Engineer: The target is a DUF3562 domain-containing protein from Agromyces, possibly just one domain of it: MNESEEERAVEEVADRLAERFPGVPRNHVEEVVNDVHLALDGHRIRDFVPVLVEHDARKRLRDEGIRPTHIGDPPDAPPAPPMLRAGKG

The starting binder is an antibody Fv: VH: QVQLQQSGPRLVRPSQTLSLTCAISGDPITRGLKTWNWIRQSPSRGLEWLGYTRYSSSWSNDYAVSVKSRITVNPDTSRNQFTLQLNSVTPEDTALYYCARQWGGRGFQYWGQGTLVTVSS VL: QSALTQPASVSGSPGQSITISCTGTSSDIGNIDYVSWYQQHPDKAPKVLLYYVSKRASGVSSRFSGSKSGNTASLTISGLQAEDQADYHCSSTDSRYISVFGGGTKLTVL

The two are predicted to dock like this:
């Protein structure tokens, strides 16, 4: 996959996610897709990048919609801040 | 393979409007996470970002404070191009003008060939 | 005036490393991740070298590297070569995609 094909595929990810999350402003979907994609710049194997971008961006958007008052990381991120874990749980 | 091709007059008289066009090939102006920018360069000011047009559900613009009162950047989706209009020009607007594309904060990776515009009477 | 401050000129000999600084404020460098660097040879359009502070654009030599500390971004060119003689520009782009440029730095290879 060359850079032009990757760029187009990532743009198509943003289009699909905007349709799937109609309550999220389009520009926010674009920002999330862009942030996830930038994190993968410099990766050696590029053919999987659009699939990874869609997976990670969808997960991030879903978590934002499920927890409107909580700003949390994806499942492979560190645990929530200590204040959410103040007691032994 | 994105390409930006500039056109427009190279000589403009003071108080007139400078008008340049940037034609885009290999990329629709309405797709993606892109800004379509005008940037100028002069010996005294270096590179100076002027403004952009951007599509995300609707068209929006932002402009540099220094030219905000005189500038308009307009898209033309039917011709896949965008224009610069800079009103009330003075000799200080003499510069080499570029159009450029930025995708999601990845810098200006595609540039037009440049148009040297001279403002003089 | 340029929003970002760069030295007007720097020089180095072939094989040496040089660093070009780009200093702004917290709002145009310190808190900004969209920092980019451009190389410009005479009579040519600028060419992007780095973006997102330190990521190399496609086809750019690993001799070019970037970093940021506080309100200063830096471009380092290692193994200096004659073809590196050019003008170098920094730029930042904020969350509204408003961009500013530095004043530019002329690199002379001795």
């Amino acid at each position: 996959m060359n850079e032009s094909e990757e760029e187009r595929a990532v743009e198509e990810v943003a289009d699909r996610l905007a349709e799937r999350f109609p309550g999220v402003p389009r520009n926010h979907v674009e920002e999330v897709v862009n942030d996830v994609h930038l994190a993968l710049d410099g990766h050696r194997i590029r053919d999987f990048v659009p699939v990874l971008v869609e997976h990670d961006a969808r997960k991030r958007l879903r978590d934002e919609g499920i927890r409107p008052t909580h700003i949390g990381d994806p499942p492979d991120a560190p645990p929530a801040p200590p204040m959410l874990r103040a007691g032994k749980g | 393979q994105v390409q930006l091709q500039q056109s427009g007059p190279r000589l403009v008289r003071p108080s007139q409007t400078l008008s340049l066009t940037c034609a885009i090939s290999g990329d629709p102006i309405t797709r993606g996470l892109k800004t379509w920018n005008w940037i100028r360069q002069s010996p005294s000011r270096g590179l100076e970002w002027l403004g952009y047009t951007r599509y995300s559900s609707s068209w929006s613009n932002d402009y540099a404070v220094s030219v905000k009162s005189r500038i308009t950047v307009n898209p033309d989706t039917s011709r896949n191009q965008f224009t610069l209009q800079l009103n009330s020009v003075t000799p200080e607007d003499t510069a080499l003008y570029y159009c450029a594309r930025q995708w999601g904060g990845r810098g200006f990776q595609y540039w037009g060939q440049g148009t040297l515009v001279t403002v003089s009477s | 005036q340029s929003a970002l401050t760069q030295p007007a000129s720097v020089s180095g000999s072939p094989g040496q490393s040089i660093t070009i600084s780009c200093t702004g404020t917290s709002s145009d460098i310190g808190n900004i991740d969209y920092v980019s660097w451009y190389q410009q040879h005479p009579d040519k359009a600028p060419k992007v070298l780095l973006y997102y502070v330190s990521k190399r654009a496609s086809g750019v030599s690993s001799r070019f590297s970037g970093s940021k500390s506080g309100n200063t971004a830096s471009l380092t060119i290692s193994g200096l070569q004659a073809e590196d003689q050019a003008d170098y520009h920094c730029s930042s782009t904020d969350s509204r995609y408003i961009s500013v440029f530095g004043g530019g730095t002329k690199l002379t290879v001795l």

How does it sit on the target?

Analyst: Every structure and outcome here is computed, and none is measured. Numbering runs sequentially along each chain.

The Fv lies against a largely helical, acidic surface. Heavy-chain K34 forms salt bridges with target E7 and E11, heavy-chain R101 with target E7, and heavy-chain R54 with target E30. In CDR-H3, W103 rests on target E7, V10 and H37, while R106 reaches target H37, L38 and D41. Light-chain Y51, Y52 and K55 gather around target L38.

Engineer: Heavy-chain S57, in CDR-H2, has no lasting contact with the target. After S57D, is the binder predicted to attach better?

Analyst: Yes, it is predicted to attach better, and this becomes the working design. The aspartate lies against target R26, where opposite charges plausibly help. Elsewhere, heavy-chain W103 gains contact with target E11, and heavy-chain K34 loses its salt bridge to target E7.

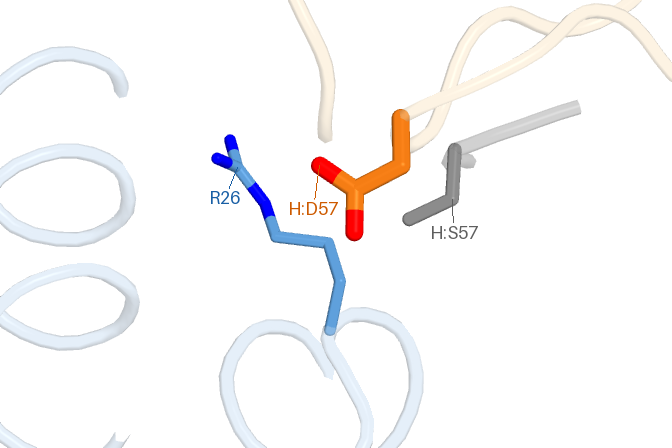
Heavy-chain S57D beside target R26, with the old side chain in gray, the new one in orange and target residues in blue. In every panel, a dashed line is a polar contact in that particular model; some don't hold up in repeat predictions, and the text doesn't count them.

Engineer: Light-chain N31, in CDR-L1, also lacks a regular target partner. True or false: N31G changes predicted binding very little.

Analyst: True, and the working design stays as it is. The glycine only grazes K88 and G89 at the target's C-terminus, so the asparagine side chain probably contributes little.

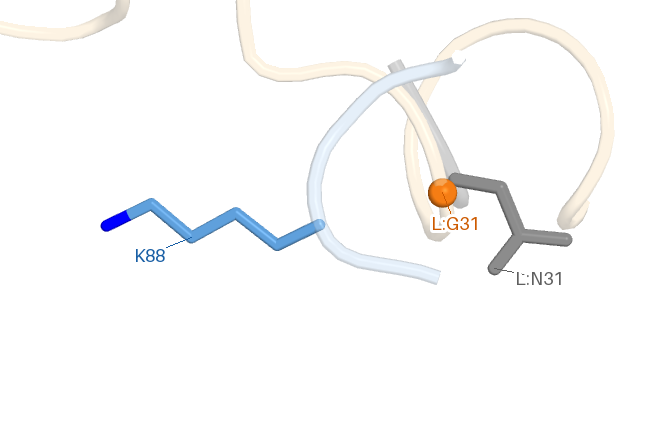
Light-chain N31G with target K88.

Engineer: Heavy-chain W103 lies against target E7, V10, E11 and H37, and hydrogen-bonds to E11. Does W103M improve predicted binding?

Analyst: No, it makes predicted binding worse, so tryptophan stays. Methionine keeps only the contact with target E7. Heavy-chain L33 trades target V10 and E11 for N34, and light-chain Y52 leaves target L38. A slim, flexible side chain probably cannot cover the surface that the broad indole ring does.

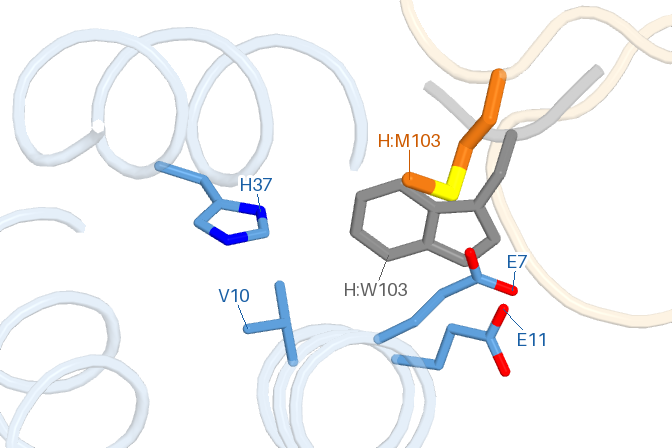
Heavy-chain W103M with target E7, V10, E11 and H37.

Engineer: Starting from the same tryptophan and its contacts, would heavy-chain W103F be a gain or a loss for predicted binding?

Analyst: A large predicted loss, and it is dropped. Phenylalanine touches target E7 and E11 but misses V10 and H37, although light-chain Y34 picks up target L38. An aromatic ring alone seems insufficient. Both replacements lack tryptophan's breadth and its hydrogen-bonding NH, but the contacts don't explain why phenylalanine fares worse than methionine.

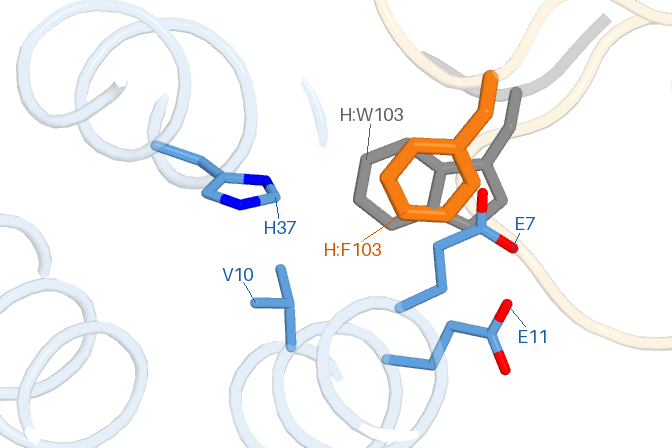
Heavy-chain W103F with target E7, V10, E11 and H37.

Engineer: Heavy-chain G26, in CDR-H1, makes no consistent target contact. With G26T, is the binder expected to attach better?

Analyst: No, it is expected to attach less well, so glycine stays. Threonine finds no partner either, but the binder shifts. Heavy-chain W103 loses its hydrogen bond to target E11, heavy-chain L33 leaves target V10, and heavy-chain D27 sits near target E7 instead of E11. Glycine may allow a loop shape that branched threonine resists.

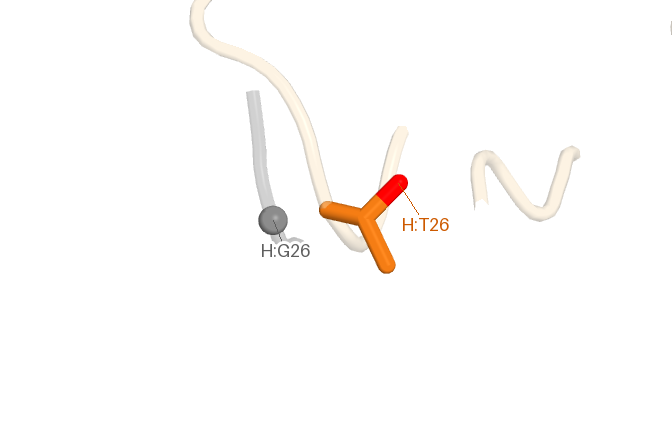
Heavy-chain G26T, with no target residue near enough to draw.

Engineer: Light-chain I32, in CDR-L1, has no firm hold on the target. True or false: compared with the working design, I32W changes predicted binding very little.

Analyst: True, and it isn't carried forward. Tryptophan brushes target L84 and R85, while light-chain Y34 gains contact with target L84 and loses a hydrogen bond to target N34. Glancing contact with the target's tail seems to offer no net benefit.

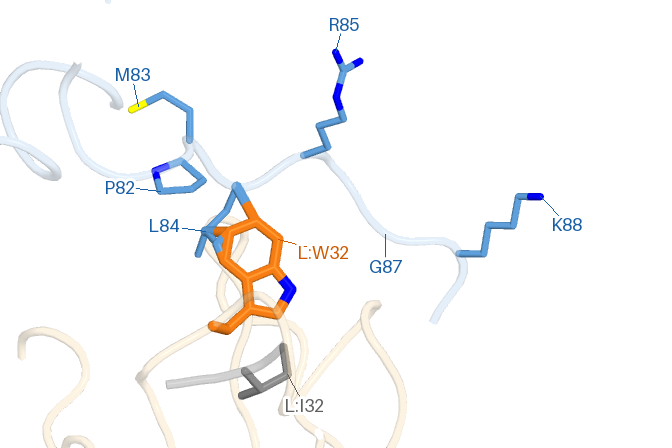
Light-chain I32W with target residues including L84 and R85.

Engineer: Heavy-chain R106 hydrogen-bonds to target H37 and leans on H37 and L38. Does R106V improve modelled binding?

Analyst: No, it makes modelled binding far worse, and arginine stays. The binder can no longer be placed reliably, so there are no new contacts to describe. Valine is probably too short to span this patch, and it offers neither a side-chain hydrogen bond nor a positive charge near target D41.

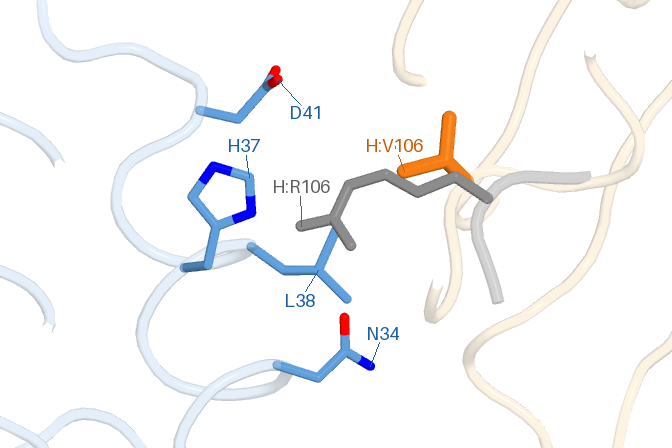
Heavy-chain R106V with target N34, H37, L38 and D41.

Engineer: Heavy-chain D27, in CDR-H1, sits near target E11, which is also negative. Would D27E be a predicted gain or loss?

Analyst: A predicted loss, so aspartate stays. Glutamate comes close to both target E7 and E11. Heavy-chain W103 loses its hold on target E11, and light-chain K55 its packing against target L38. Heavy-chain K34 regains its bridge to target E7, and light-chain Y34 meets target L38, but that doesn't compensate. The longer acid may add repulsion and crowd its neighbours.

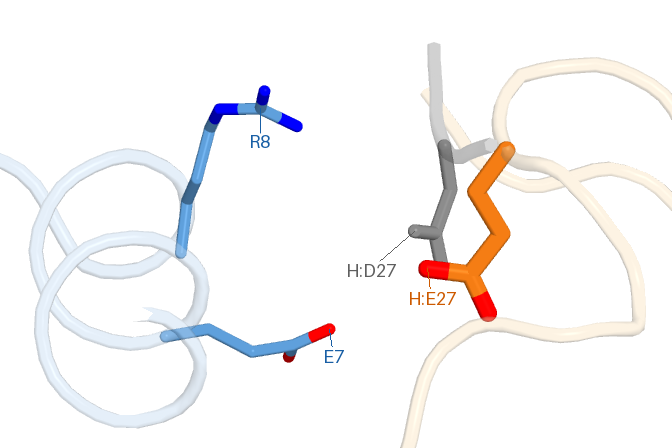
Heavy-chain D27E with target E7 and R8.

Engineer: Heavy-chain G32, in CDR-H1, just skims target E11 and E30. After G32S, is the binder predicted to attach better?

Analyst: Yes, it is predicted to attach better, and G32S joins the working design. Serine hydrogen-bonds to target D15 and the backbone of E11, suggesting that a small hydroxyl group fits well against this helix. Heavy-chain L33 gains target A14, and light-chain Y34 bonds to target D35.

There are trades too. Heavy-chain S56 gives up its bond to target E30 and replaces heavy-chain D57 against target R26, and the backbone of heavy-chain G104 loses a bond to target N34.

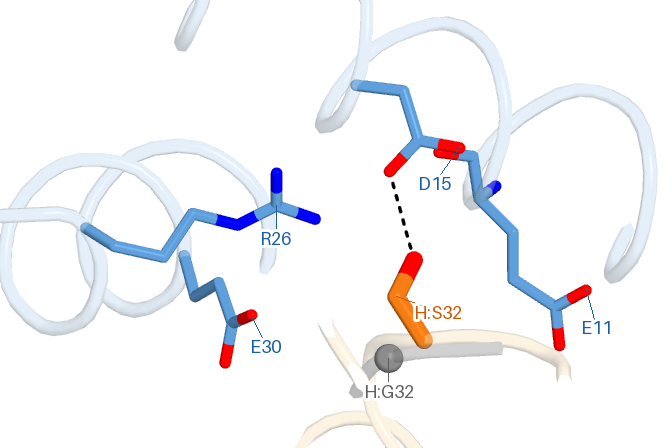
Heavy-chain G32S with target E11, D15, R26 and E30.

Engineer: Next door, heavy-chain R31 presses on target R8 and E11, forming a salt bridge with E11 while sharing R8's positive charge. True or false: R31G changes predicted binding very little.

Analyst: False; predicted binding improves, and the working design takes R31G. Glycine has only faint contact with target E11. Relief from repulsion with target R8, or extra loop freedom, may outweigh the lost salt bridge.

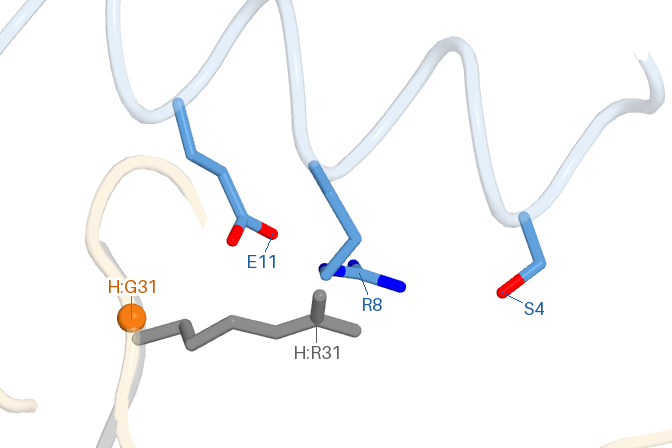
Heavy-chain R31G with target S4, R8 and E11.

Engineer: Heavy-chain G104, in CDR-H3, lightly brushes target N34 and L38. Does G104N improve predicted binding?

Analyst: No, it makes predicted binding much worse, so glycine stays. Asparagine rests on target N34 and hydrogen-bonds to it, and light-chain Y34 bonds there too. But heavy-chain R106 loses its packing against target H37, light-chain Y51 leaves target L38, and heavy-chain R54 loses its bond to target N27. A side chain here may wedge the surrounding contacts apart.

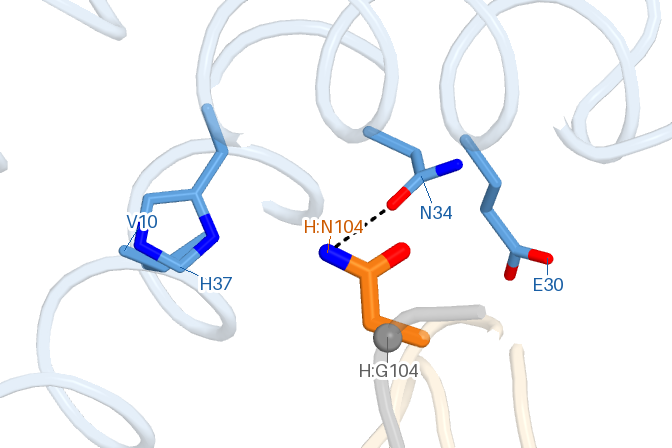
Heavy-chain G104N with target V10, E30, N34 and H37.

Engineer: Heavy-chain R54, in CDR-H2, has that bond to target N27 and a salt bridge with target E30. Would R54K be a gain or a loss for computed binding?

Analyst: Neither one, by the prediction, and arginine remains. Lysine keeps the bridge to target E30 without the bond to N27, which suggests that the positive charge matters more.

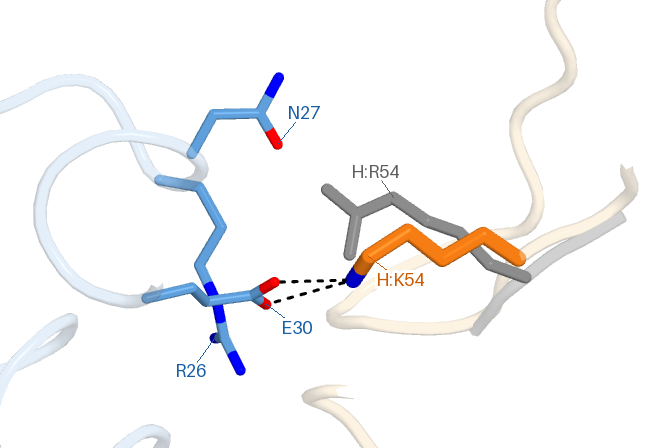
Heavy-chain R54K with target R26, N27 and E30.

Engineer: Light-chain S95, in CDR-L3, scarcely reaches target N27 and E31. With S95D, is the binder expected to attach better?

Analyst: No, it is expected to attach about as before, so serine stays. The new residue's backbone hydrogen-bonds to target N27, but its negative charge sits near target E31. The effects may cancel.

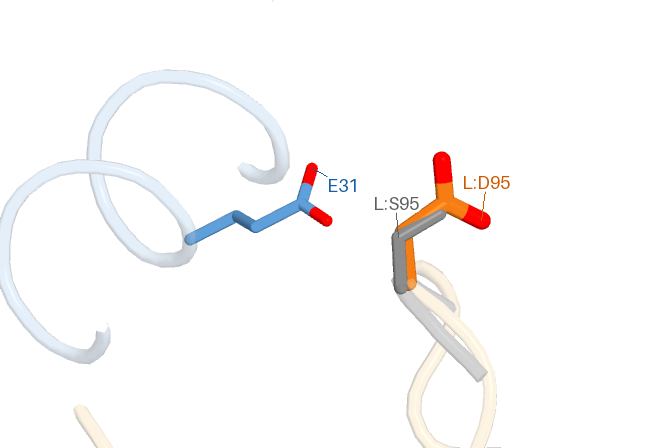
Light-chain S95D with target E31.

Engineer: Heavy-chain S32 now hydrogen-bonds to target D15, R26 and the backbone of E11. True or false: S32R changes predicted binding very little.

Analyst: False; predicted binding deteriorates sharply, and serine is kept. Arginine lies against target A14 and forms salt bridges with D15 and E30, but it also approaches the target's positive R26. The binder shifts and, among other rearrangements, heavy-chain L33 leaves target A14 and light-chain Y34 loses its bond to target D35. Since serine outranks both glycine and arginine, this spot probably rewards hydrogen bonding without bulk.

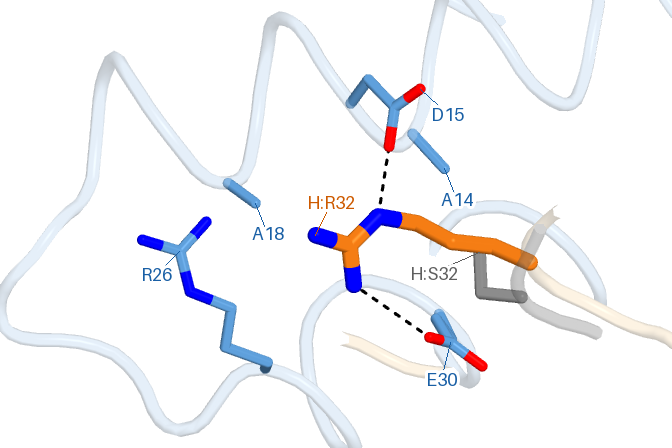
Heavy-chain S32R, with the old binder overlaid on the new pose, beside target A14, D15, A18, R26 and E30.

Engineer: Light-chain R96, in CDR-L3, only grazes target N27. Does R96L improve modelled binding?

Analyst: No, it is modelled as roughly neutral, and the working design is unchanged. Leucine settles against target N27, but a nonpolar side chain probably earns little beside that polar residue.

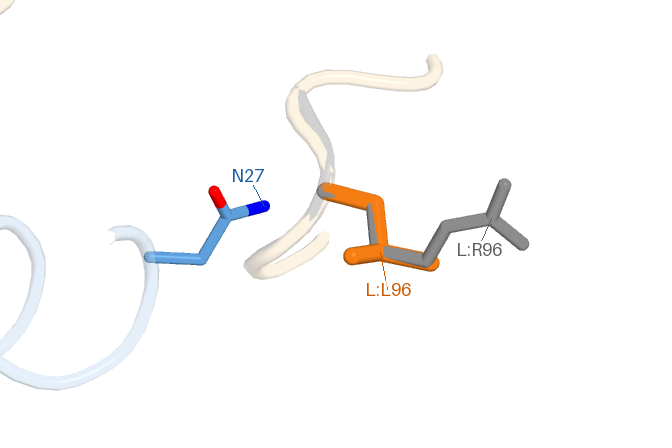
Light-chain R96L with target N27.

Engineer: In the working design, heavy-chain D27 now sits near the like charge of target E7. Would D27W be a predicted gain or loss?

Analyst: A predicted loss, so aspartate stays. Tryptophan removes the negative charge, covers target E7, R8 and E11, and hydrogen-bonds to E11. Those contacts don't explain the result. As glutamate also loses here, larger side chains may simply suit this position poorly.

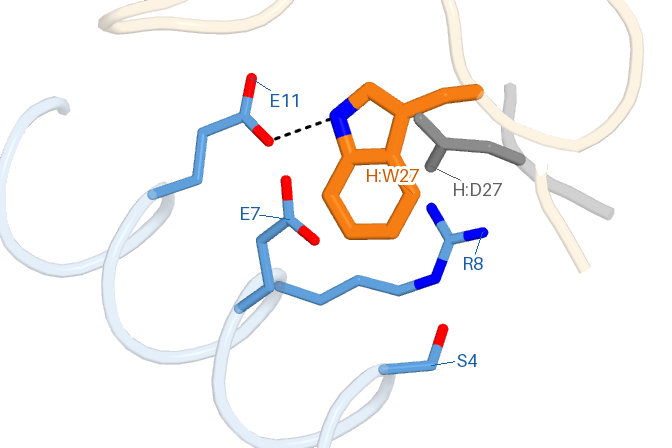
Heavy-chain D27W with target S4, E7, R8 and E11.

Engineer: Which design is best overall?

Analyst: The one with the heavy-chain substitutions S57D, G32S and R31G. It is predicted to bind far better than the start, with a confidently modelled interface. Its sequence is: VH: QVQLQQSGPRLVRPSQTLSLTCAISGDPITGSLKTWNWIRQSPSRGLEWLGYTRYSDSWSNDYAVSVKSRITVNPDTSRNQFTLQLNSVTPEDTALYYCARQWGGRGFQYWGQGTLVTVSS VL: QSALTQPASVSGSPGQSITISCTGTSSDIGNIDYVSWYQQHPDKAPKVLLYYVSKRASGVSSRFSGSKSGNTASLTISGLQAEDQADYHCSSTDSRYISVFGGGTKLTVL

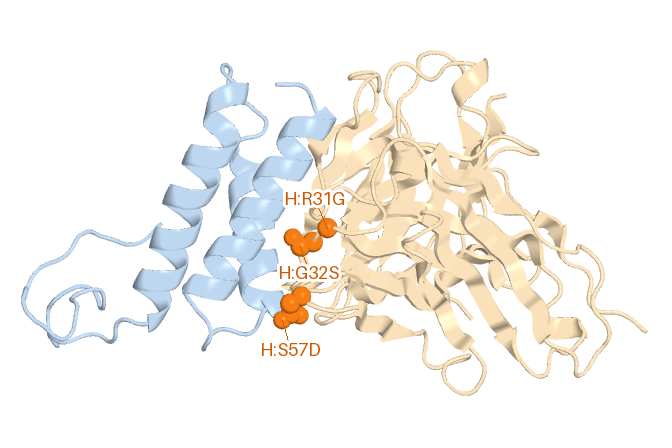
The whole final complex, with the target in pale blue, the binder in pale orange and side chains that differ from the start as orange spheres.

Engineer: What does this target want from a binder?

Analyst: The predictions favor a CDR-H3 with broad tryptophan at 103 against target E7, V10, E11 and H37, glycine at 104, and long, positive arginine at 106 against target H37, L38 and D41. In CDR-H1 they favor small residues: glycine at 26 and 31, aspartate at 27, and hydrogen-bonding serine at 32. In CDR-H2, either arginine or lysine at 54 serves target E30. Aspartate is preferred to serine at heavy-chain 57, though its contact with target R26 doesn't persist.

Heavy-chain K34 and R101 and light-chain K55 pair with target acids, while heavy-chain L33 and the light-chain tyrosines add packing and hydrogen bonds, though no substitution tests these. The changes tried in CDR-L1 and CDR-L3 make little predicted difference.

The predictions argue against shrinking heavy-chain 103 or 106, enlarging heavy-chain 26, 27 or 104, and placing arginine at heavy-chain 31 or 32, near the target's own arginines. A new salt bridge or hydrogen bond should be weighed against the contacts it displaces.